Client: How does a nanobody grip a site of short helices and loops, where acidic side chains lie among small hydrophobic patches and exposed backbone? The target is an acetylserotonin O-methyltransferase dimerisation domain-containing protein from Verrucomicrobiota.

Target sequence: MSSRDINLDGTEISVIKALGFGSSDVSGADLIAHCADLPIAELIDCLQGLMGIGYVVSDKSSFYKQEEVQQAHFRVNSGYMKDLREALDPRPEVKKSKRVRRE

Starting nanobody: QVQLQESGGGLVQAGGSLRLSCAASGSTSSIASTGWYRQAPGKEREFVAAISRRGGTLYADSVKGRFTISRDNAKNTVYLQMNSLKPEDTAVYYCAVFMIGSVSLKYWGQGTQVTVSS

The predicted pose of the binder on its target:
């Protein structure tokens, strides 16, 4: 179920891993430098999507170009840290053949 | 563990050029990207340029067209070629390497002074 299933694509995984789960905000300048292989437009789209669903928070509500991202700060939303940490390091669902494993 | 050694700073006239170097040693295979930052007196450190493991480059708007970041993988060295220098480029320039993983896994050089006289 989408409300209980966190499915992250490769870009989202990379961005969340780069942000980490610390309590300190990460500067957008450090984030774009760390993720320099990621086209800036793709990074912007990814950040906006993660903020829209509430997994990432920022001191800027909107940004459209590299310079605006450089001046912003980001962190993983503390309310989702446990769930996101689990999604990045999943264990097979012991309880039962979760729908991920259905034929 | 990565150690960084910066070089190439100095005094130059406006319009001149300098080439900064950042030589990395240690666990260099785990480096995701390398960046240059600068800090002028009384200002916060600001991003200048970065180059990724795969060669992607990024520049701050204030230096685009004047600065070029490049890498020599055989020497584990990243360069910042700075052309058309202006007095406002005067700052201590720092290289930073970002390790694969979190942004918090980063190492800084000690900095090299660039002074551009008018």
């Amino acid at each position: 179920m989408s409300s209980r299933d966190i499915n992250l694509d490769g870009t989202e995984i990379s961005v969340i891993k780069a942000l980490g789960f610390g309590s300190s905000d990460v500067s957008g300048a450090d984030l774009i430098a760390h993720c320099a292989d990621l086209p800036i437009a793709e990074l912007i789209d990814c950040l906006q999507g993660l903020m829209g669903i509430g997994y990432v928070v920022s001191d800027k509500s909107s940004f459209y170009k590299q310079e605006e991202v450089q001046q912003a700060h980001f962190r993983v939303n503390s309310g989702y840290m446990k769930d996101l940490r689990e999604a990045l390091d999943p264990r097979p669902e012991v309880k039962k053949s979760k729908r991920v494993r259905r034929e | 563990q990565v150690q960084l050694q910066e070089s190439g700073g100095g005094l130059v006239q406006a319009g001149g050029s300098l080439r900064l170097s950042c030589a990395a040693s240690g666990s260099t295979s785990s480096i995701a990207s390398t960046g240059w930052y600068r800090q002028a007196p009384g200002k916060e450190r600001e991003f200048v340029a970065a180059i990724s493991r795969r060669g992607g480059t990024l520049y701050a708007d204030s230096v685009k067209g004047r600065f070029t970041i490049s890498r020599d993988n055989a020497k584990n060295t990243v360069y910042l070629q700075m052309n058309s220098l202006k007095p406002e480029d005067t700052a201590v320039y720092y290289c930073a390497v970002f390790m694969i993983g979190s942004v918090s896994l980063k190492y800084w050089g000690q900095g090299t002074q660039v002074t551009v006289s008018s």

Consultant: It has to satisfy polar groups while covering the nonpolar surface between them. The structures and binding effects here, however believable, are computed rather than measured. Numbering is sequential along each chain, not an antibody scheme, and substitutions always refer to the binder.

Client: What does R54Y do in CDR2?

Consultant: Predicted affinity rises sharply, making this the running best. Arginine and tyrosine both rest against target D37, while binder S52 loses its packing there. The contacts do not explain so large a gain.

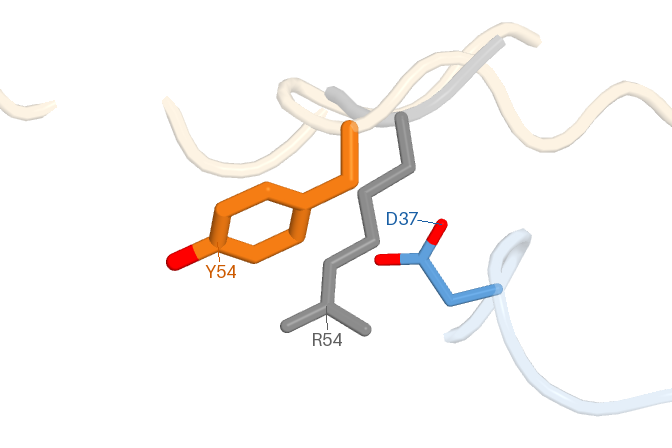
R54Y beside target D37, with the old side chain gray, the new one orange and target residues blue. Here and below, any dashes link polar atoms that lie close in one sampled model; the description keeps to bonds found in a majority of the models.

Client: And A32K, in CDR1?

Consultant: It is predicted to be helpful and is carried forward. Alanine only grazes target H34, whereas lysine lies against it and hydrogen-bonds to its backbone. A longer, flexible chain probably brings a donor within reach.

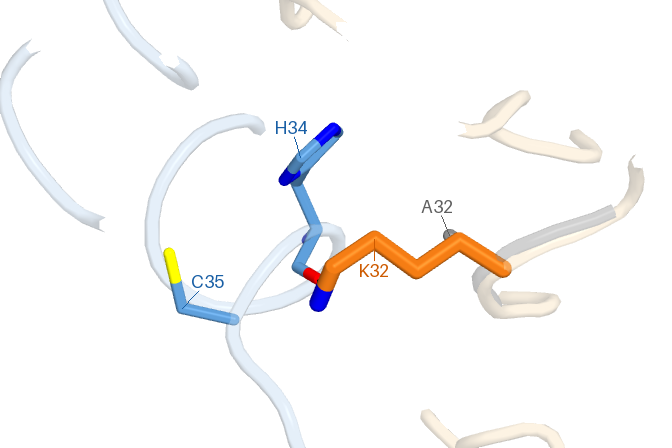
A32K with target H34 and C35.

Client: What about K32Y?

Consultant: Predicted affinity falls, so lysine stays. Tyrosine still contacts target H34 but makes no bond to its backbone. Binder M99 also loses its bond to H34, and binder S52 leaves target A36, suggesting that the ring unsettles its neighbours.

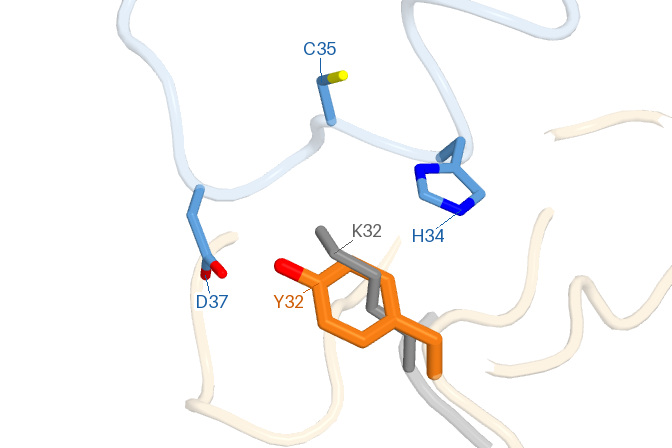
K32Y with target H34, C35 and D37.

Client: How does S102T fare in CDR3?

Consultant: Predicted affinity holds steady, and serine remains. It skims target K17 through G20 and H34, while threonine settles against G20. That extra contact apparently adds little.

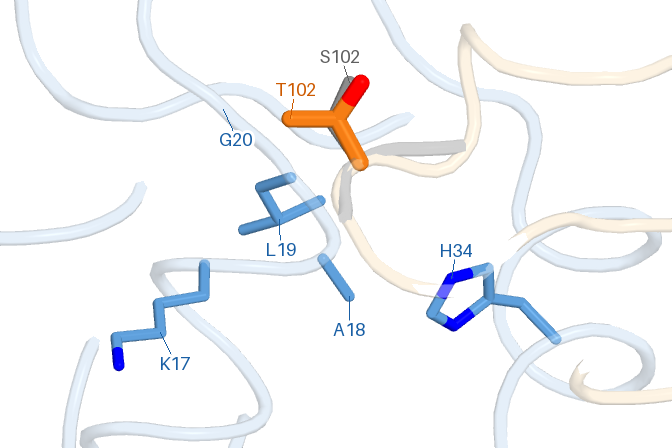
S102T with target K17, A18, L19, G20 and H34.

Client: And G101N, next door?

Consultant: This is predicted to be harmful. Glycine's backbone hydrogen-bonds to target H34, but asparagine loses that bond and only brushes target K17, A18 and H34. The loop may rely on glycine's conformational freedom.

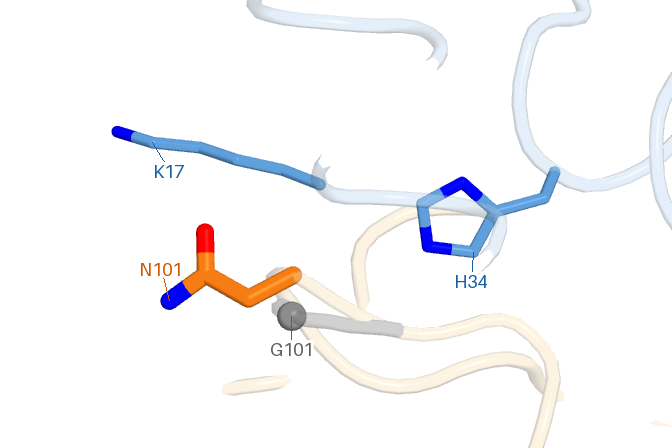
G101N with target K17 and H34.

Client: What happens with F98M, also in CDR3?

Consultant: Predicted affinity falls steeply. Phenylalanine covers target D30, A33 and H34 along a helix, and with methionine no reliable binding arrangement emerges. A flexible hydrophobic chain seems a poor replacement for the flat ring.

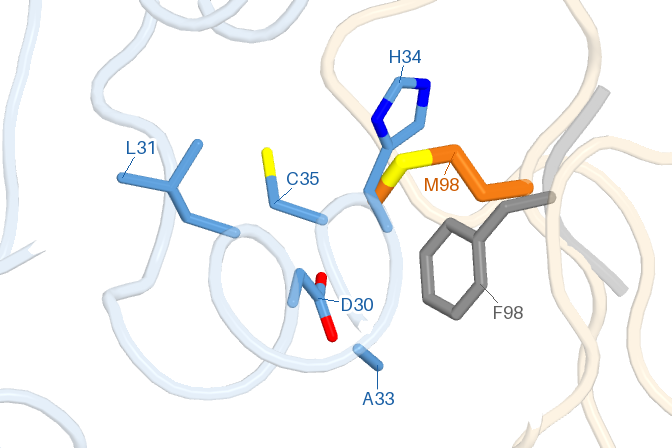
F98M laid onto the earlier design's pose, with target D30, L31, A33, H34 and C35.

Client: And F98W?

Consultant: It is predicted to be very harmful. Tryptophan is aromatic, yet the model cannot place this candidate with confidence. The space that phenylalanine fills against the helix may be too tight for a larger ring.

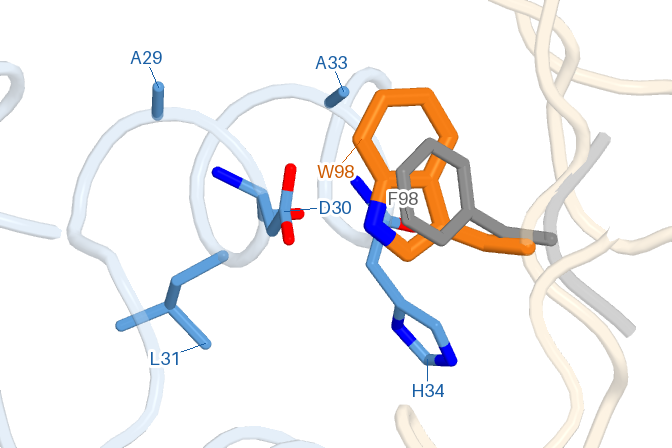
F98W laid onto the earlier design's pose, with target A29, D30, L31, A33 and H34.

Client: What does G101L do?

Consultant: There is a large fall in predicted affinity. Leucine gives up glycine's bond to target H34 and scarcely reaches target K17, while binder S52 loses target A36. The added hydrophobic bulk finds almost nothing to cover.

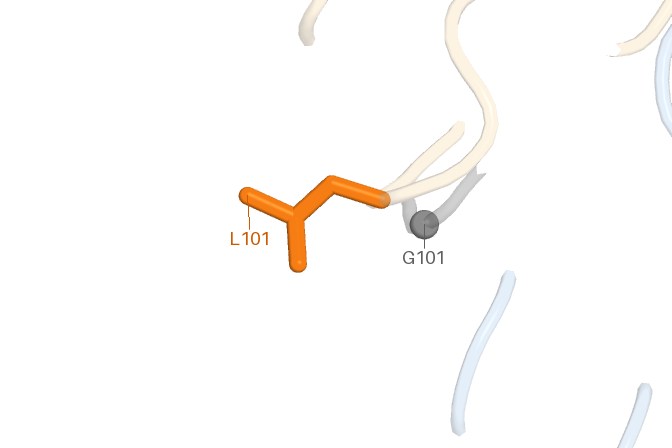
G101L, with no target residue close enough to draw.

Client: How about K106N, later in CDR3?

Consultant: That is predicted to be severely harmful. Lysine forms a salt bridge with target D30, and with asparagine the binder's placement becomes uncertain. A short, neutral amide presumably supplies neither the reach nor the charge.

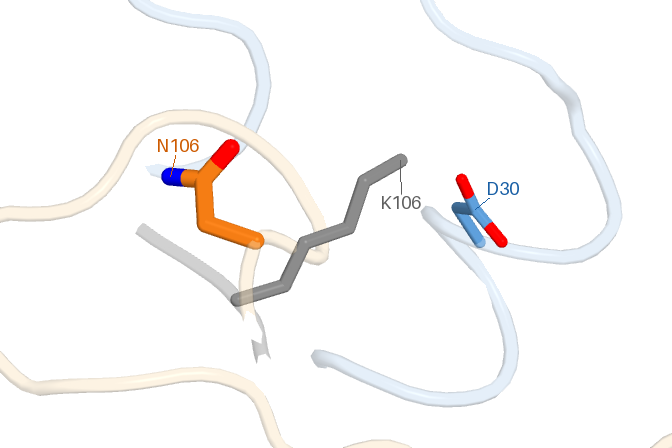
K106N laid onto the earlier design's pose, with target D30.

Client: What of S33A/L58K, in CDR1 and CDR2?

Consultant: Predicted affinity rises, and the pair joins the running best. Binder position 33 trades a hydrogen bond to target A33's backbone for packing against target H34. At 58, leucine touches target I32 and Q66, whereas lysine lies along target I32, A36 and I40 and bonds to the backbone of A36 and L38. Binder S52 loses its contact with A36. Lysine's hydrocarbon stem and polar tip plausibly suit this mixed surface, but neither substitution can be credited alone.

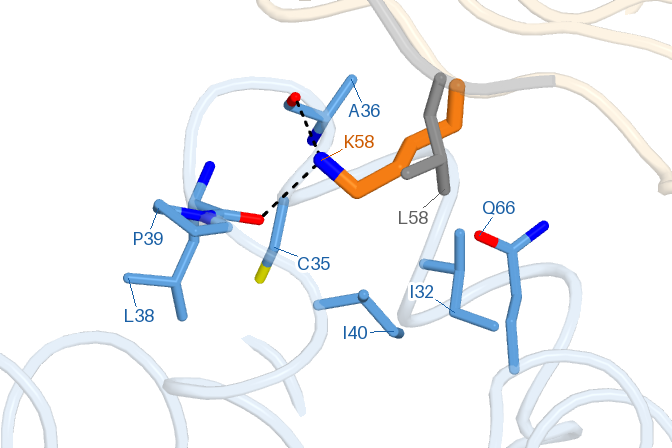
L58K with target I32, C35, A36, L38, P39, I40 and Q66.

Client: And K32P?

Consultant: Predicted affinity falls a long way. Proline replaces lysine's hold on target H34 with no lasting contact. Binder F98 and G101 also lose their contacts with H34, and binder V103 leaves target L31. Proline cannot donate a hydrogen bond, and its rigidity may disturb the adjacent loop.

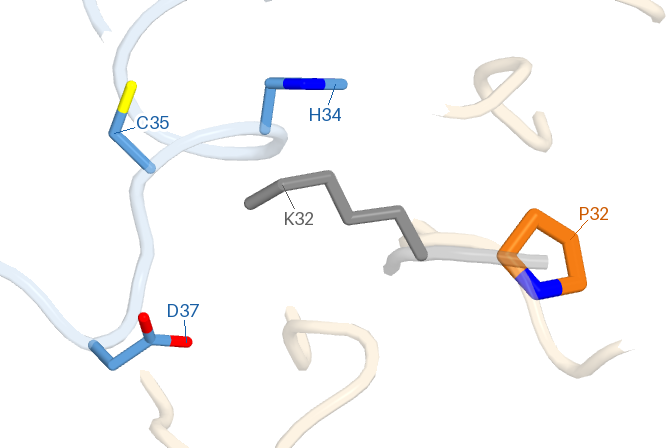
K32P with target H34, C35 and D37.

Client: What about K32Q?

Consultant: It is predicted to be harmless, with no gain, so lysine stays. Glutamine keeps both the packing and the backbone bond at target H34, though binder V103 loses target L31. A flexible donor appears to matter more here than positive charge.

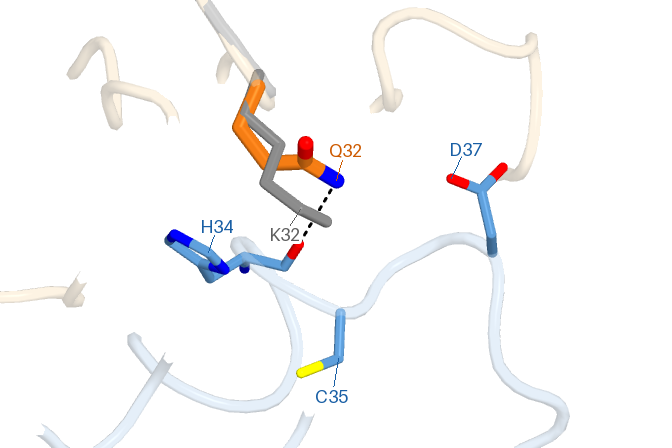
K32Q with target H34, C35 and D37.

Client: How does V103E fare in CDR3?

Consultant: Predicted affinity falls. Valine nestles among target A18, V26, D30, L31 and H34, with a backbone-to-backbone bond to A18, while glutamate merely grazes target K17. Binder S102 gains contact with K17, but binder K32 and G101 lose their bonds to H34, and binder F47 leaves target Q70. A carboxylate probably sits badly in a largely nonpolar hollow beside D30.

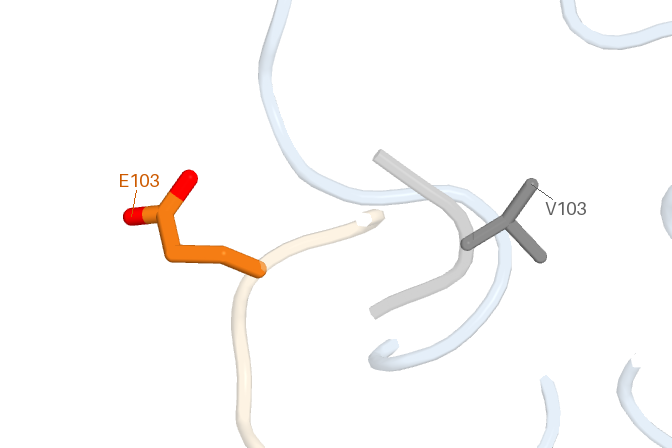
V103E with the old binder laid onto the new pose and no target residue close enough to draw.

Client: And F98R?

Consultant: A strongly harmful effect is predicted. Phenylalanine's cover over target D30, A33 and H34 gives way to no dependable complex, although arginine could in principle pair with D30. As with methionine and tryptophan, the likely problem is shape.

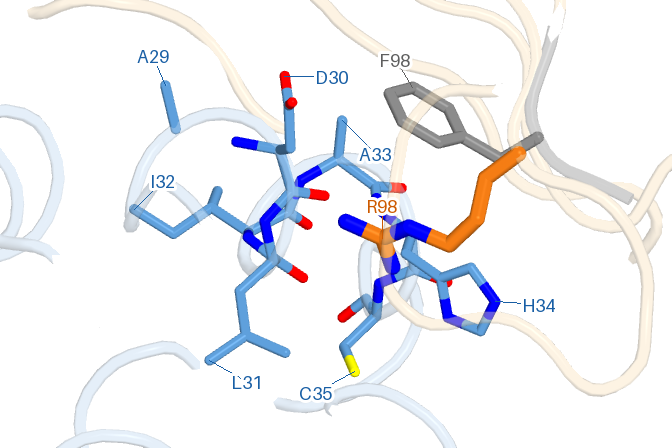
F98R laid onto the earlier design's pose, with target A29 through C35.

Client: What happens with G101E?

Consultant: Predicted affinity is about unchanged, and glycine stays. The bond to target H34 disappears, glutamate hardly touches target K17, and binder F47 loses target A33. So neither that bond nor glycine is indispensable. Attraction to K17 might offset a cost that asparagine and leucine pay, but the contacts do not establish this.

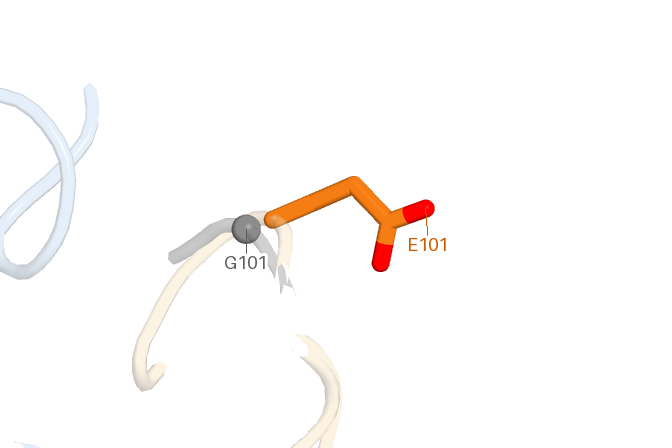
G101E, with no target residue close enough to draw.

Client: What does Y54N do?

Consultant: It is predicted to be harmless but no better, so tyrosine remains. Packing against target D37 becomes a hydrogen bond to it, apparently an even exchange.

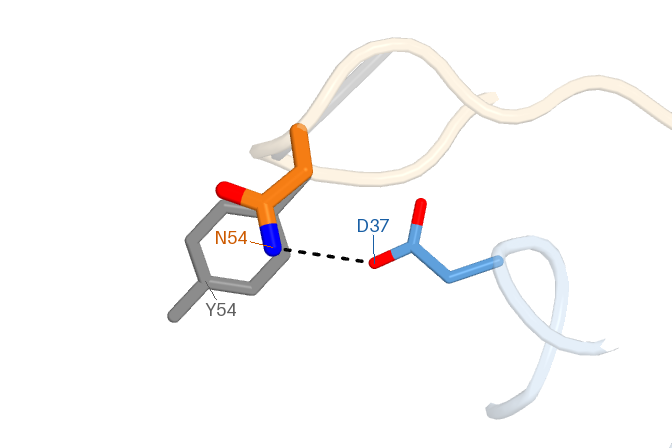
Y54N with target D37.

Client: And T57D, also in CDR2?

Consultant: Predicted affinity hardly moves, and threonine is kept. Both residues only skirt target A36, so the new charge probably lies too far out to matter.

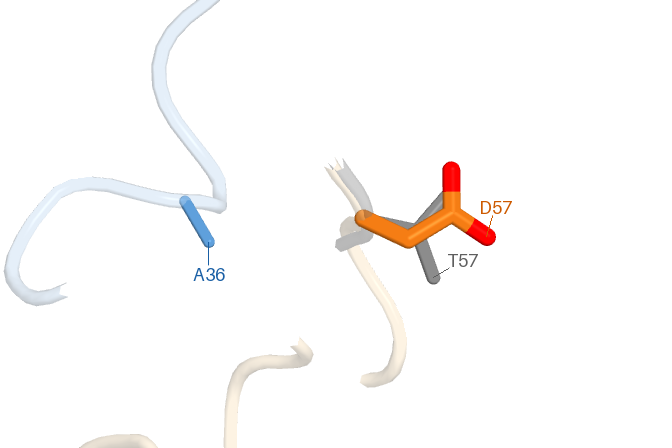
T57D with target A36.

Client: How about Y54F?

Consultant: This is predicted to be neutral, leaving the running best as it is. Phenylalanine has only glancing contact with target D37, where tyrosine rests against it. Since asparagine also serves, the earlier gain may owe more to removing arginine than to adding tyrosine.

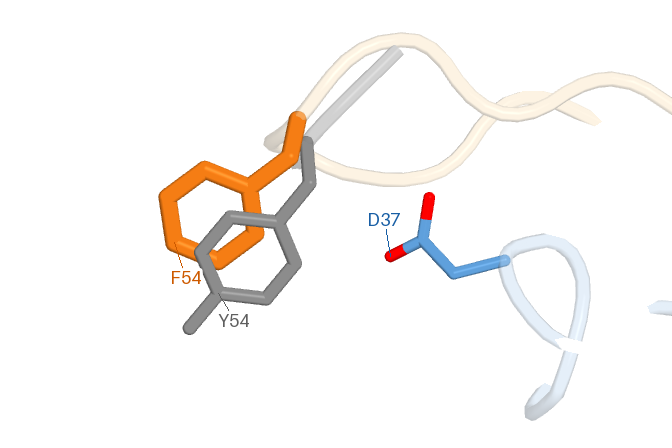
Y54F with target D37.

Client: Which design is best overall?

Consultant: The one carrying A32K/S33A/R54Y/L58K. Its predicted affinity is far above the starting design's, and its interface is modelled with confidence.

Final nanobody: QVQLQESGGGLVQAGGSLRLSCAASGSTSSIKATGWYRQAPGKEREFVAAISRYGGTKYADSVKGRFTISRDNAKNTVYLQMNSLKPEDTAVYYCAVFMIGSVSLKYWGQGTQVTVSS

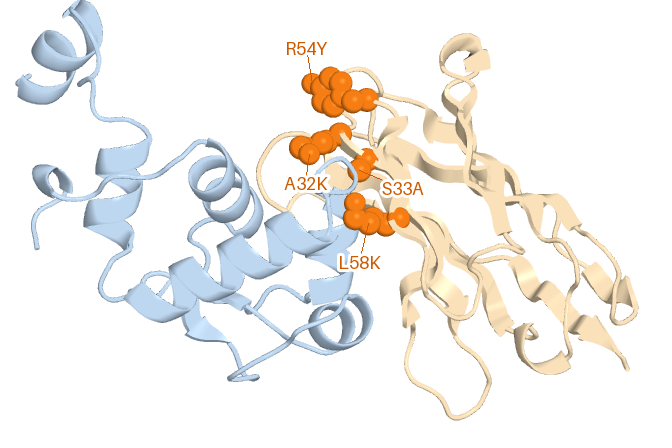
The whole final complex, with the target pale blue, the binder pale orange and side chains that differ from the start as orange spheres.

Client: What does this target want from a binder?

Consultant: The predictions favor a close fit around the target helix bearing D30, A33 and H34. On the binder, that means phenylalanine at 98, a compact hydrophobic residue such as valine at 103, lysine at 106 to pair with target D30, and a flexible donor, lysine or glutamine, at 32 for target H34's backbone. Alanine at 33 and lysine at 58 are favored as a pair. Framework Y37, F47 and Y59 add contacts, though their importance is untested.

Binder position 54 accepts tyrosine, phenylalanine or asparagine, 101 accepts glycine or glutamate, and 57 and 102 tolerate the modest changes tried. The predictions argue against replacing F98 or K106, and against glutamate at 103, proline or tyrosine at 32, leucine or asparagine at 101, and arginine at 54.